The target is AMK74_04885, a UPF0301 protein from Nitrospirota; the sequence used here may represent a single domain of it. The site is built mostly from loops, in which arginines lie alongside leucines, prolines and aromatic residues. The binder is a nanobody of 121 residues. All structures and binding outcomes here are computed predictions, with no experiment behind them.

Target sequence: MNNIDIGNLTNTFLIAVPGLRDPSFARSVVLICDHSKDGAFGLVINRLLLSSFIPLSSSFDIKECKIDIPVYYGGPVKPEQGYVLFASRHDYYPSIKIHDNLILTTAKEILTDISIGKGPEKFLFILGFSGWAPGQLERELMEDSWLIAPSDNRIIFDTPVNERWTATADLIGVDLKRVICRRGSV

Starting nanobody: EVQLVESGGGTVQPGGSLRLSCEVSGTSFTPLDMGWDRQAPGKQRELVATIYQDGYKDYADSVKGRFAISRDKDKNTVYLEMNNLKPEDTAVYYCDVNYYDLSTYKLRRSWGQGTQVTVSS

In silico complex, binder last:
């Protein structure tokens, strides 16, 4: 029997298999930020919604700076809720440490700091999140909807958004073009 | 609000070709996946083809090898190249889009009014 702890997938990627049809998750990579017996919390990292965040620019009176802050789709839950996922070894904000050098915050002060050049160099600004009820993620894994890969900060922050799905599969030696997906009917 | 305008339908003989276009327009939205459904007279609507945000394409078995979907992300336009058309391809073809509504921050899906394709000898 394998020793993978499917009850705690914090700091892993879920890779949507090619046959996953859910509009919220089709062709997605999800970073699991927290997973326990009480459920799971994750953020999609490869779906770009906006190339710039106009409301943020207006809020911080940075119109003359013309700072482009890309906006990502994190998932369907609480779509107005913002998150900043960033690389840092220090918690400068109220935050959750997902792993060494990978931090998640909802503190708005980080956006102010980013706008004036004092924020983290590597970050994603994300709206909404992915939630799983107790036992739900485990059931979806048994239904073969997801592949599991270790997280990798280079994929999160340095890999082009449209390449992240295949890049995560490459971490585990999977060619997604060759994955055979079971369909209910053909 | 998002609007979809299909074009390119018409009447062709068996073995002929058509190219459908669908222009998606509106304010405060981001298109994600785009595709085509069809509905023949007296039949249920069926999925024909989908192109996802990352460029992956999926087809119904009945059209594989004959139809090709593509998109122009800069123009929010999706195309369906239909080759080697058969009488059973006769249907109203509907363009569809999954999109993120920036005013509500929710995923939405919309369809166009449809364009008729008729394949007859």

Each of the nanobody's binding loops meets the target. In CDR1, T30 rests against target L49 and hydrogen-bonds to its backbone, while L32 lies against target R47. In CDR2, Y52, D54 and Y56 gather around target R27, Q53 hydrogen-bonds to the backbone of target L48, and D58 pairs with target R183. In CDR3, Y100, L102, Y105 and L107 cover a largely nonpolar surface that includes target P23, L49, L50, Y73, P79 and L127. Each candidate is made from, and compared with, the best design so far, called the baseline.

With D58E+L102W introduced, the predicted affinity for the target rises. In CDR3, L102 rests only on target L50, whereas the broader tryptophan spans L49, L50 and L127. In CDR2, the salt bridge from D58 to target R183 gives way to a glancing contact between E58 and target R21. Fuller coverage of the leucine patch seems the likelier source of the gain, although neither substitution is tested alone. Both are carried into the new baseline.

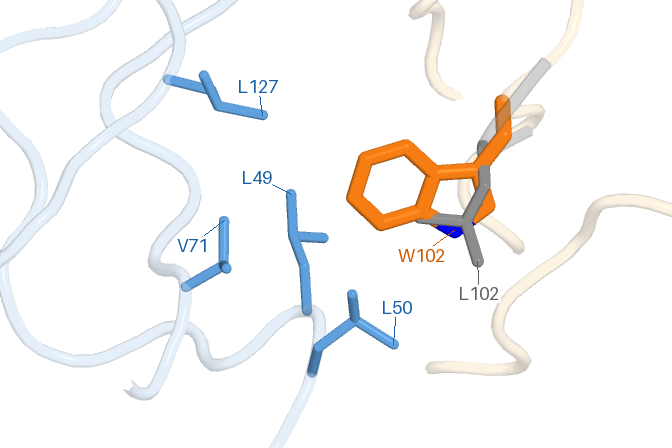
L102W is shown with the old side chain in gray, the new one in orange, and target L49, L50, V71 and L127 in blue. Throughout, dashed lines are the polar contacts of just the one model drawn; the text follows the consensus of the predictions, so the two can differ.

Assuming the binder acquires Y52R, the complex is expected to be far less stable. In the baseline, Y52 lies against target R27, and an aromatic ring is a good partner for the flat, positive end of an arginine. The substitution removes that ring and probably brings like charges together. The candidate cannot be placed reliably on the target, so this explanation is inferred from the old contact.

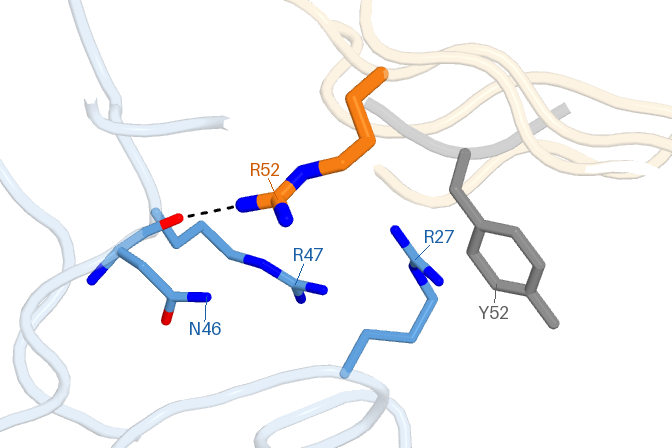
Y52R in CDR2 is shown with target R27, N46 and R47.

Under Y56Q+Y100R+Y105P, interaction with the target is predicted to be strongly disfavoured. The candidate gives up the rings that meet target R27 (Y56), L49 and Y73 (Y100), and P79 and E80 (Y105). Arginine brings charge to a mostly nonpolar patch, and proline may distort CDR3. No dependable bound arrangement emerges, and the loss cannot be divided among the substitutions.

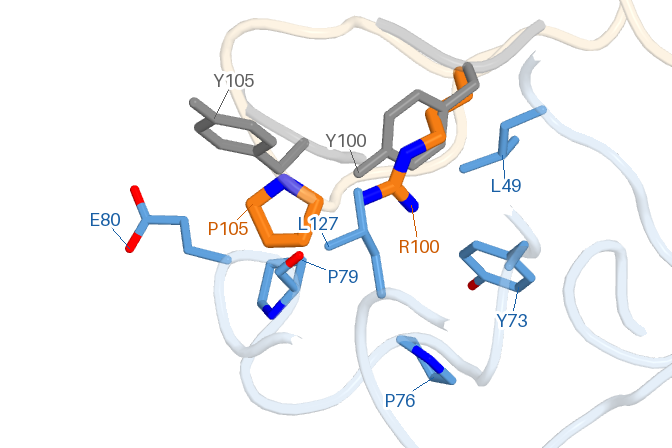
Y100R and Y105P are overlaid on the baseline pose, near target L49, Y73, P79 and E80.

Carrying Y52Q, the binder is severely impaired in predicted binding relative to the baseline. Its position on the target is again uncertain. Glutamine is neutral, so repulsion from target R27 cannot account for both this result and that of Y52R. What the two share is the loss of tyrosine, which suggests that the ring against R27 is itself important.

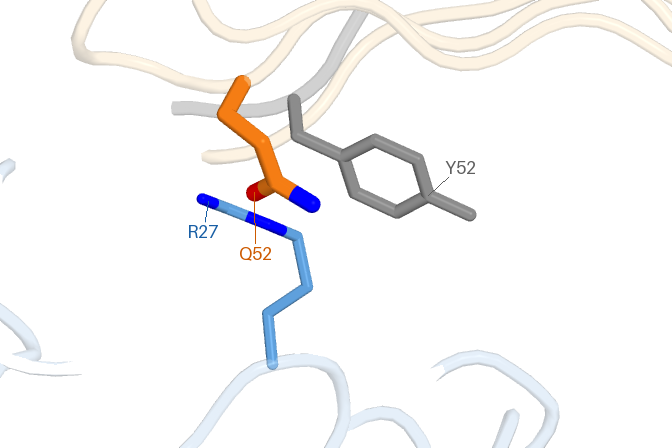
Y52Q is shown beside target R27.

With Y56T+Y100D+Y105W in place, the target is predicted to be engaged far worse than by the baseline. Threonine offers target R27 less surface than Y56 does, and aspartate puts a small, charged group where Y100 meets target L49 and Y73. Tryptophan keeps a ring at 105 but needs more room beside target P79 and E80. Any of these could contribute, and the new contacts remain unresolved.

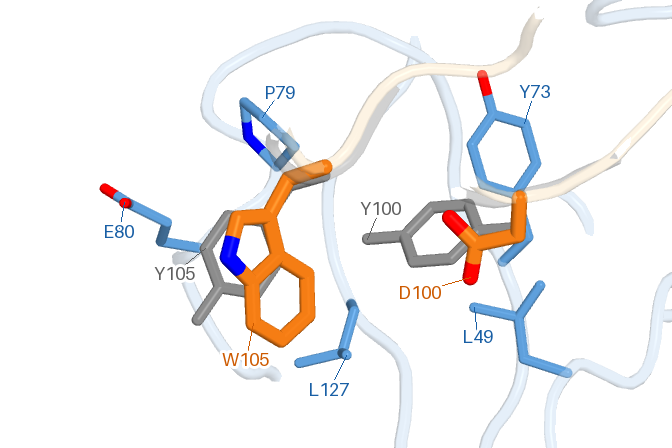
Y105W and Y100D are overlaid on the baseline pose, near target L49, Y73, P79, E80 and L127.

Regarding the target, the T30S+Y52R+D54L candidate is modelled as a far worse binder than the baseline. It has no trustworthy pose, and Y52R is already very costly alone. Leucine at 54 also removes the carboxylate that pairs with target R27, at a position that touches target N162 as well. Serine at 30 keeps a hydroxyl but drops a methyl group near target L49. The separate effects of these last two substitutions cannot be read from this result.

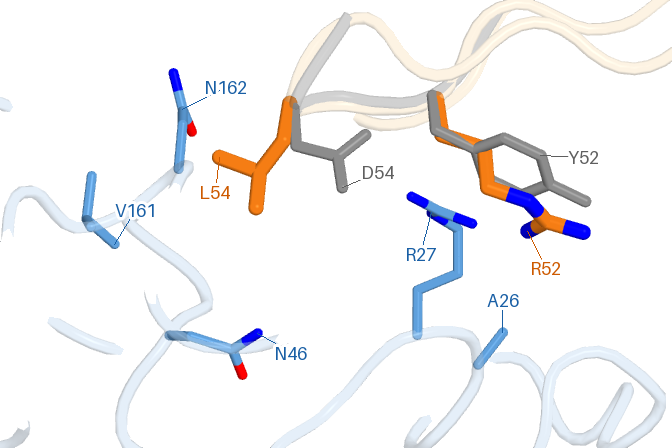
D54L and Y52R are overlaid on the baseline pose, near target A26, R27, N46 and N162.

With T30V+L32I+W102L introduced, the computed affinity falls. Valine resembles T30 in shape but has no hydroxyl to offer the backbone of target L49. Isoleucine reshapes a side chain that only grazes target R47, L48 and L49 in the baseline. Returning to leucine at 102 presumably surrenders the tryptophan's wider reach across the leucine patch. That would fit the first candidate, but the pose is uncertain and the CDR1 substitutions may share the cost.

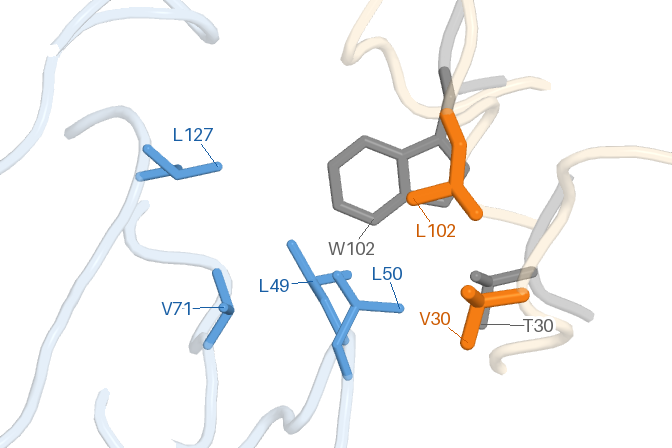
W102L and T30V are shown with target L49, L50, V71 and L127.

Assuming the binder acquires Y52L+W102F, the complex is predicted to be much less stable. Leucine is nonpolar but lacks the aromatic face that Y52 presents to target R27, so the result agrees with the other replacements there. Phenylalanine offers target L49, L50 and L127 a smaller ring than tryptophan does. With no settled pose and no separate test, its own effect stays unknown.

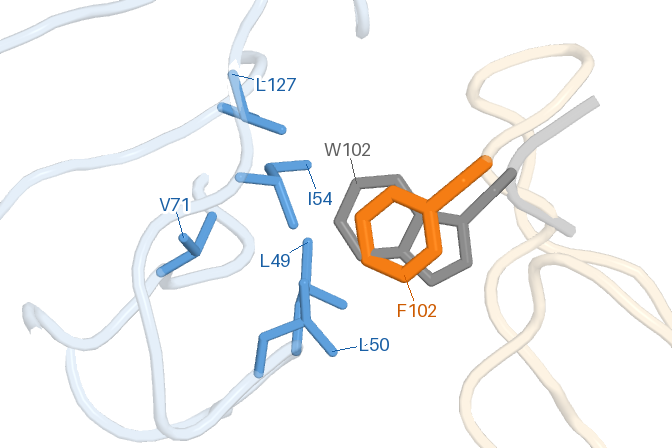
W102F is shown among target L49, L50, I54, V71 and L127.

Under Y56V+L107Y, the modelled interaction is heavily disfavoured. Valine removes a ring from beside target R27. In CDR3, L107 fits against target P23, S24 and Y73, where a longer side chain with a polar tip may be hard to accommodate. Lost contact and crowding are both plausible, but the candidate is not positioned well enough to distinguish them.

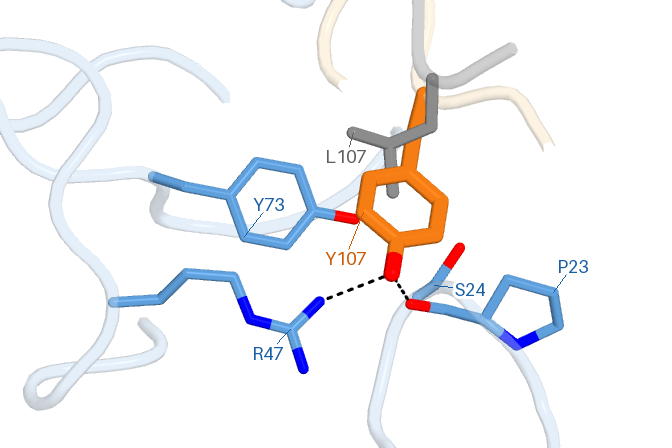
L107Y is shown with target P23, S24, R47 and Y73.

Toward this target, the D54W+Y100F candidate is predicted to be a much poorer binder than the baseline. Phenylalanine preserves the ring that meets target L49 and Y73, losing only a hydroxyl. Tryptophan at 54 is more drastic, removing the charge that pairs with target R27 and adding bulk near N162. Chemistry points to D54W as the larger liability, though there is no reliable structure or single substitution to confirm it.

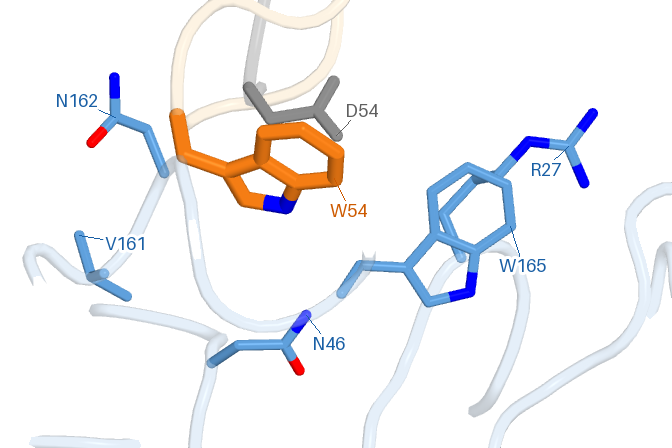
D54W is shown with target R27, N46, V161, N162 and W165.

With Y100P introduced, the predicted affinity falls steeply. Proline cannot supply the broad ring that Y100 lays against target L49 and Y73, and it also restricts the backbone. The loss belongs to this position alone. Since no convincing pose is found, it could reflect missing contact, a reshaped CDR3, or both.

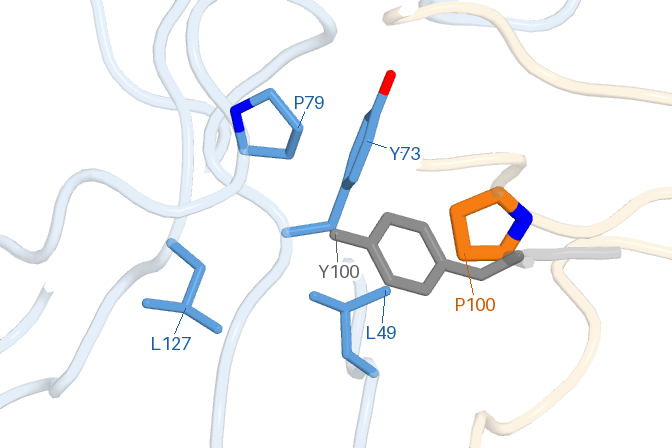
Y100P is shown with target L49, Y73, P79 and L127.

Assuming the binder acquires L32V+Y56I, the complex is expected to be less stable. Valine shortens a CDR1 side chain that already only brushes target R47, L48 and L49. Isoleucine exchanges the flat ring beside target R27 for a branched aliphatic group. The new contacts are uncertain. Every replacement of Y56 so far accompanies a loss, which hints that its ring is useful, but each comes with other substitutions.

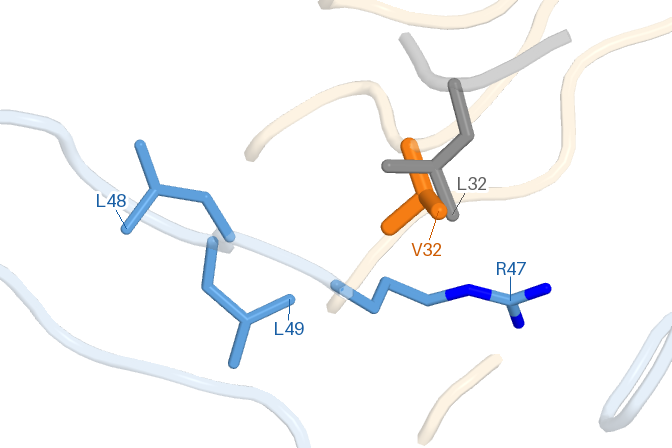
L32V is shown beside target R47, L48 and L49.

Under Q53Y+D54Y+Y105F, interaction with the target is computed to be strongly disfavoured. Bulky rings replace both the glutamine that hydrogen-bonds to the backbone of target L48 and the aspartate that pairs with target R27. Y105, beside target P79 and E80, loses only its hydroxyl. No clear binding mode emerges, but a reasonable inference is that extra aromatic surface cannot stand in for the polar contacts of CDR2.

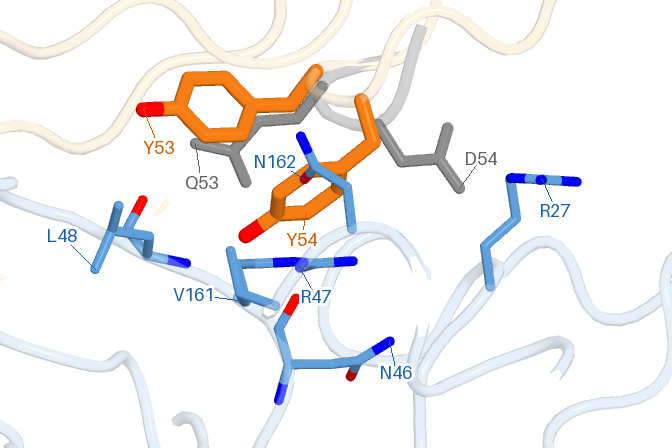
D54Y and Q53Y are overlaid on the baseline pose, near target R27, R47, L48 and N162.

Carrying N98V, the binder is greatly improved in predicted binding relative to the baseline. N98, in CDR3, makes no steady contact with the target, whereas valine settles against the nonpolar ring of target P23. New contacts also appear in the other loops: binder D33 forms a salt bridge with target R47, and Q53 hydrogen-bonds to the same arginine. Replacing a polar amide with a compact hydrophobic group may let the loops seat more closely as a whole. V98 joins E58 and W102 in the baseline.

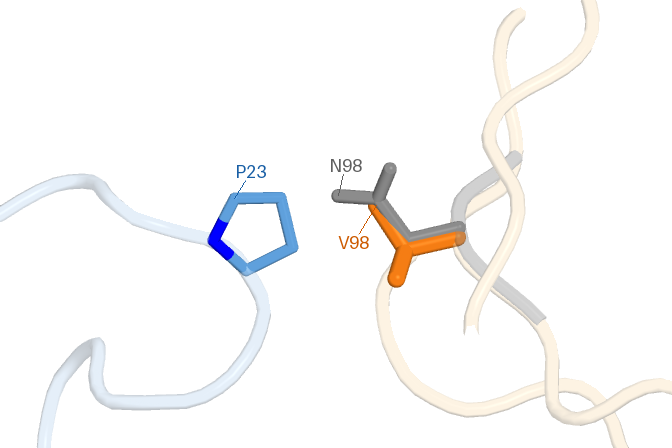
N98V is shown beside target P23.

With Y99W+S103T+K106R in place, the target is predicted to be engaged better than by the baseline. None of these CDR3 positions touches the target steadily, before or after, so the contacts do not explain the gain. Each substitution keeps the character of its side chain, whether aromatic, hydroxyl-bearing or basic. An effect on loop shape is possible, but none can be credited individually. All are carried forward.

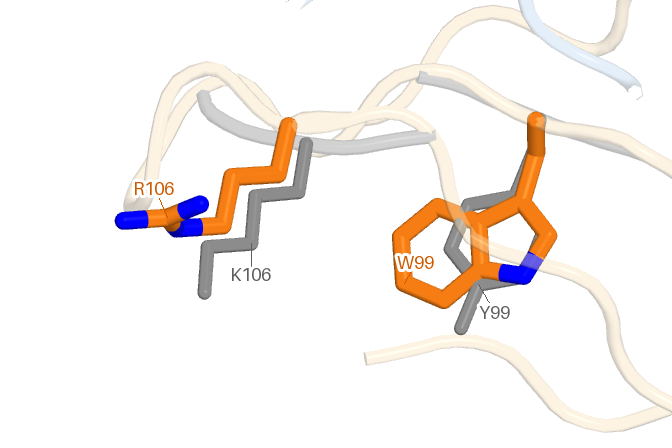
K106R and Y99W are shown in CDR3, with no target residue near enough to be drawn.

The best design overall carries D58E+N98V+Y99W+L102W+S103T+K106R. It is predicted to bind far better than the starting nanobody, and its interface is modelled with moderate confidence.

Final nanobody: EVQLVESGGGTVQPGGSLRLSCEVSGTSFTPLDMGWDRQAPGKQRELVATIYQDGYKEYADSVKGRFAISRDKDKNTVYLEMNNLKPEDTAVYYCDVVWYDWTTYRLRRSWGQGTQVTVSS

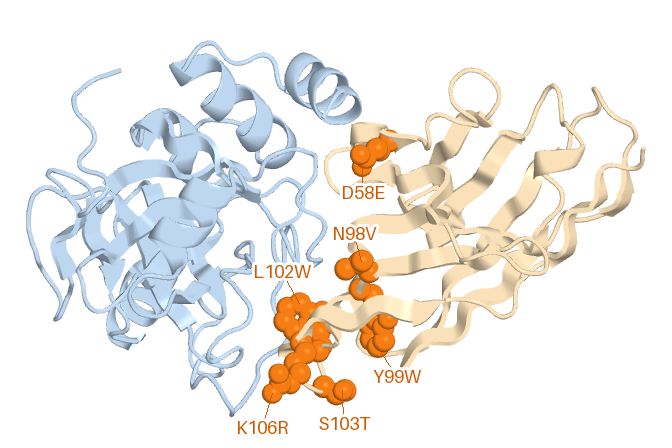
The whole complex is shown with the target in pale blue, the binder in pale orange, and the side chains that differ from the start as orange spheres.

The predictions favour a binder that meets the target's arginines with aromatic rings and acidic side chains. Target R27 is held by binder Y52, D54 and Y56, and the evidence is firmest for tyrosine at 52. Target R47 receives a salt bridge from D33, a hydrogen bond from Q53 and nonpolar contact from L32, while E58 pairs with target R21 in the final model. Polar residues at 30 and 53 also hydrogen-bond to the target backbone at L49 and L48.

Across the nonpolar part of the site, the predictions favour hydrophobic side chains of matching size in CDR3. Valine at 98, against target P23, is the clearest single gain. Y100 covers target L49 and Y73, and W102 spans L49, L50 and L127. Y105 lies against target S59, F60, P79 and E80, and L107 against S24 and Y73.

The clearest things to avoid are loss of the ring at 52 and proline at 100. Combined substitutions also argue, less directly, against charge at 100, nonaromatic residues at 56, and bulky neutral groups in place of D54. The modelled gains come from keeping the aromatic and acidic cluster around target R27 intact while adding nonpolar contact where the target is only partly covered.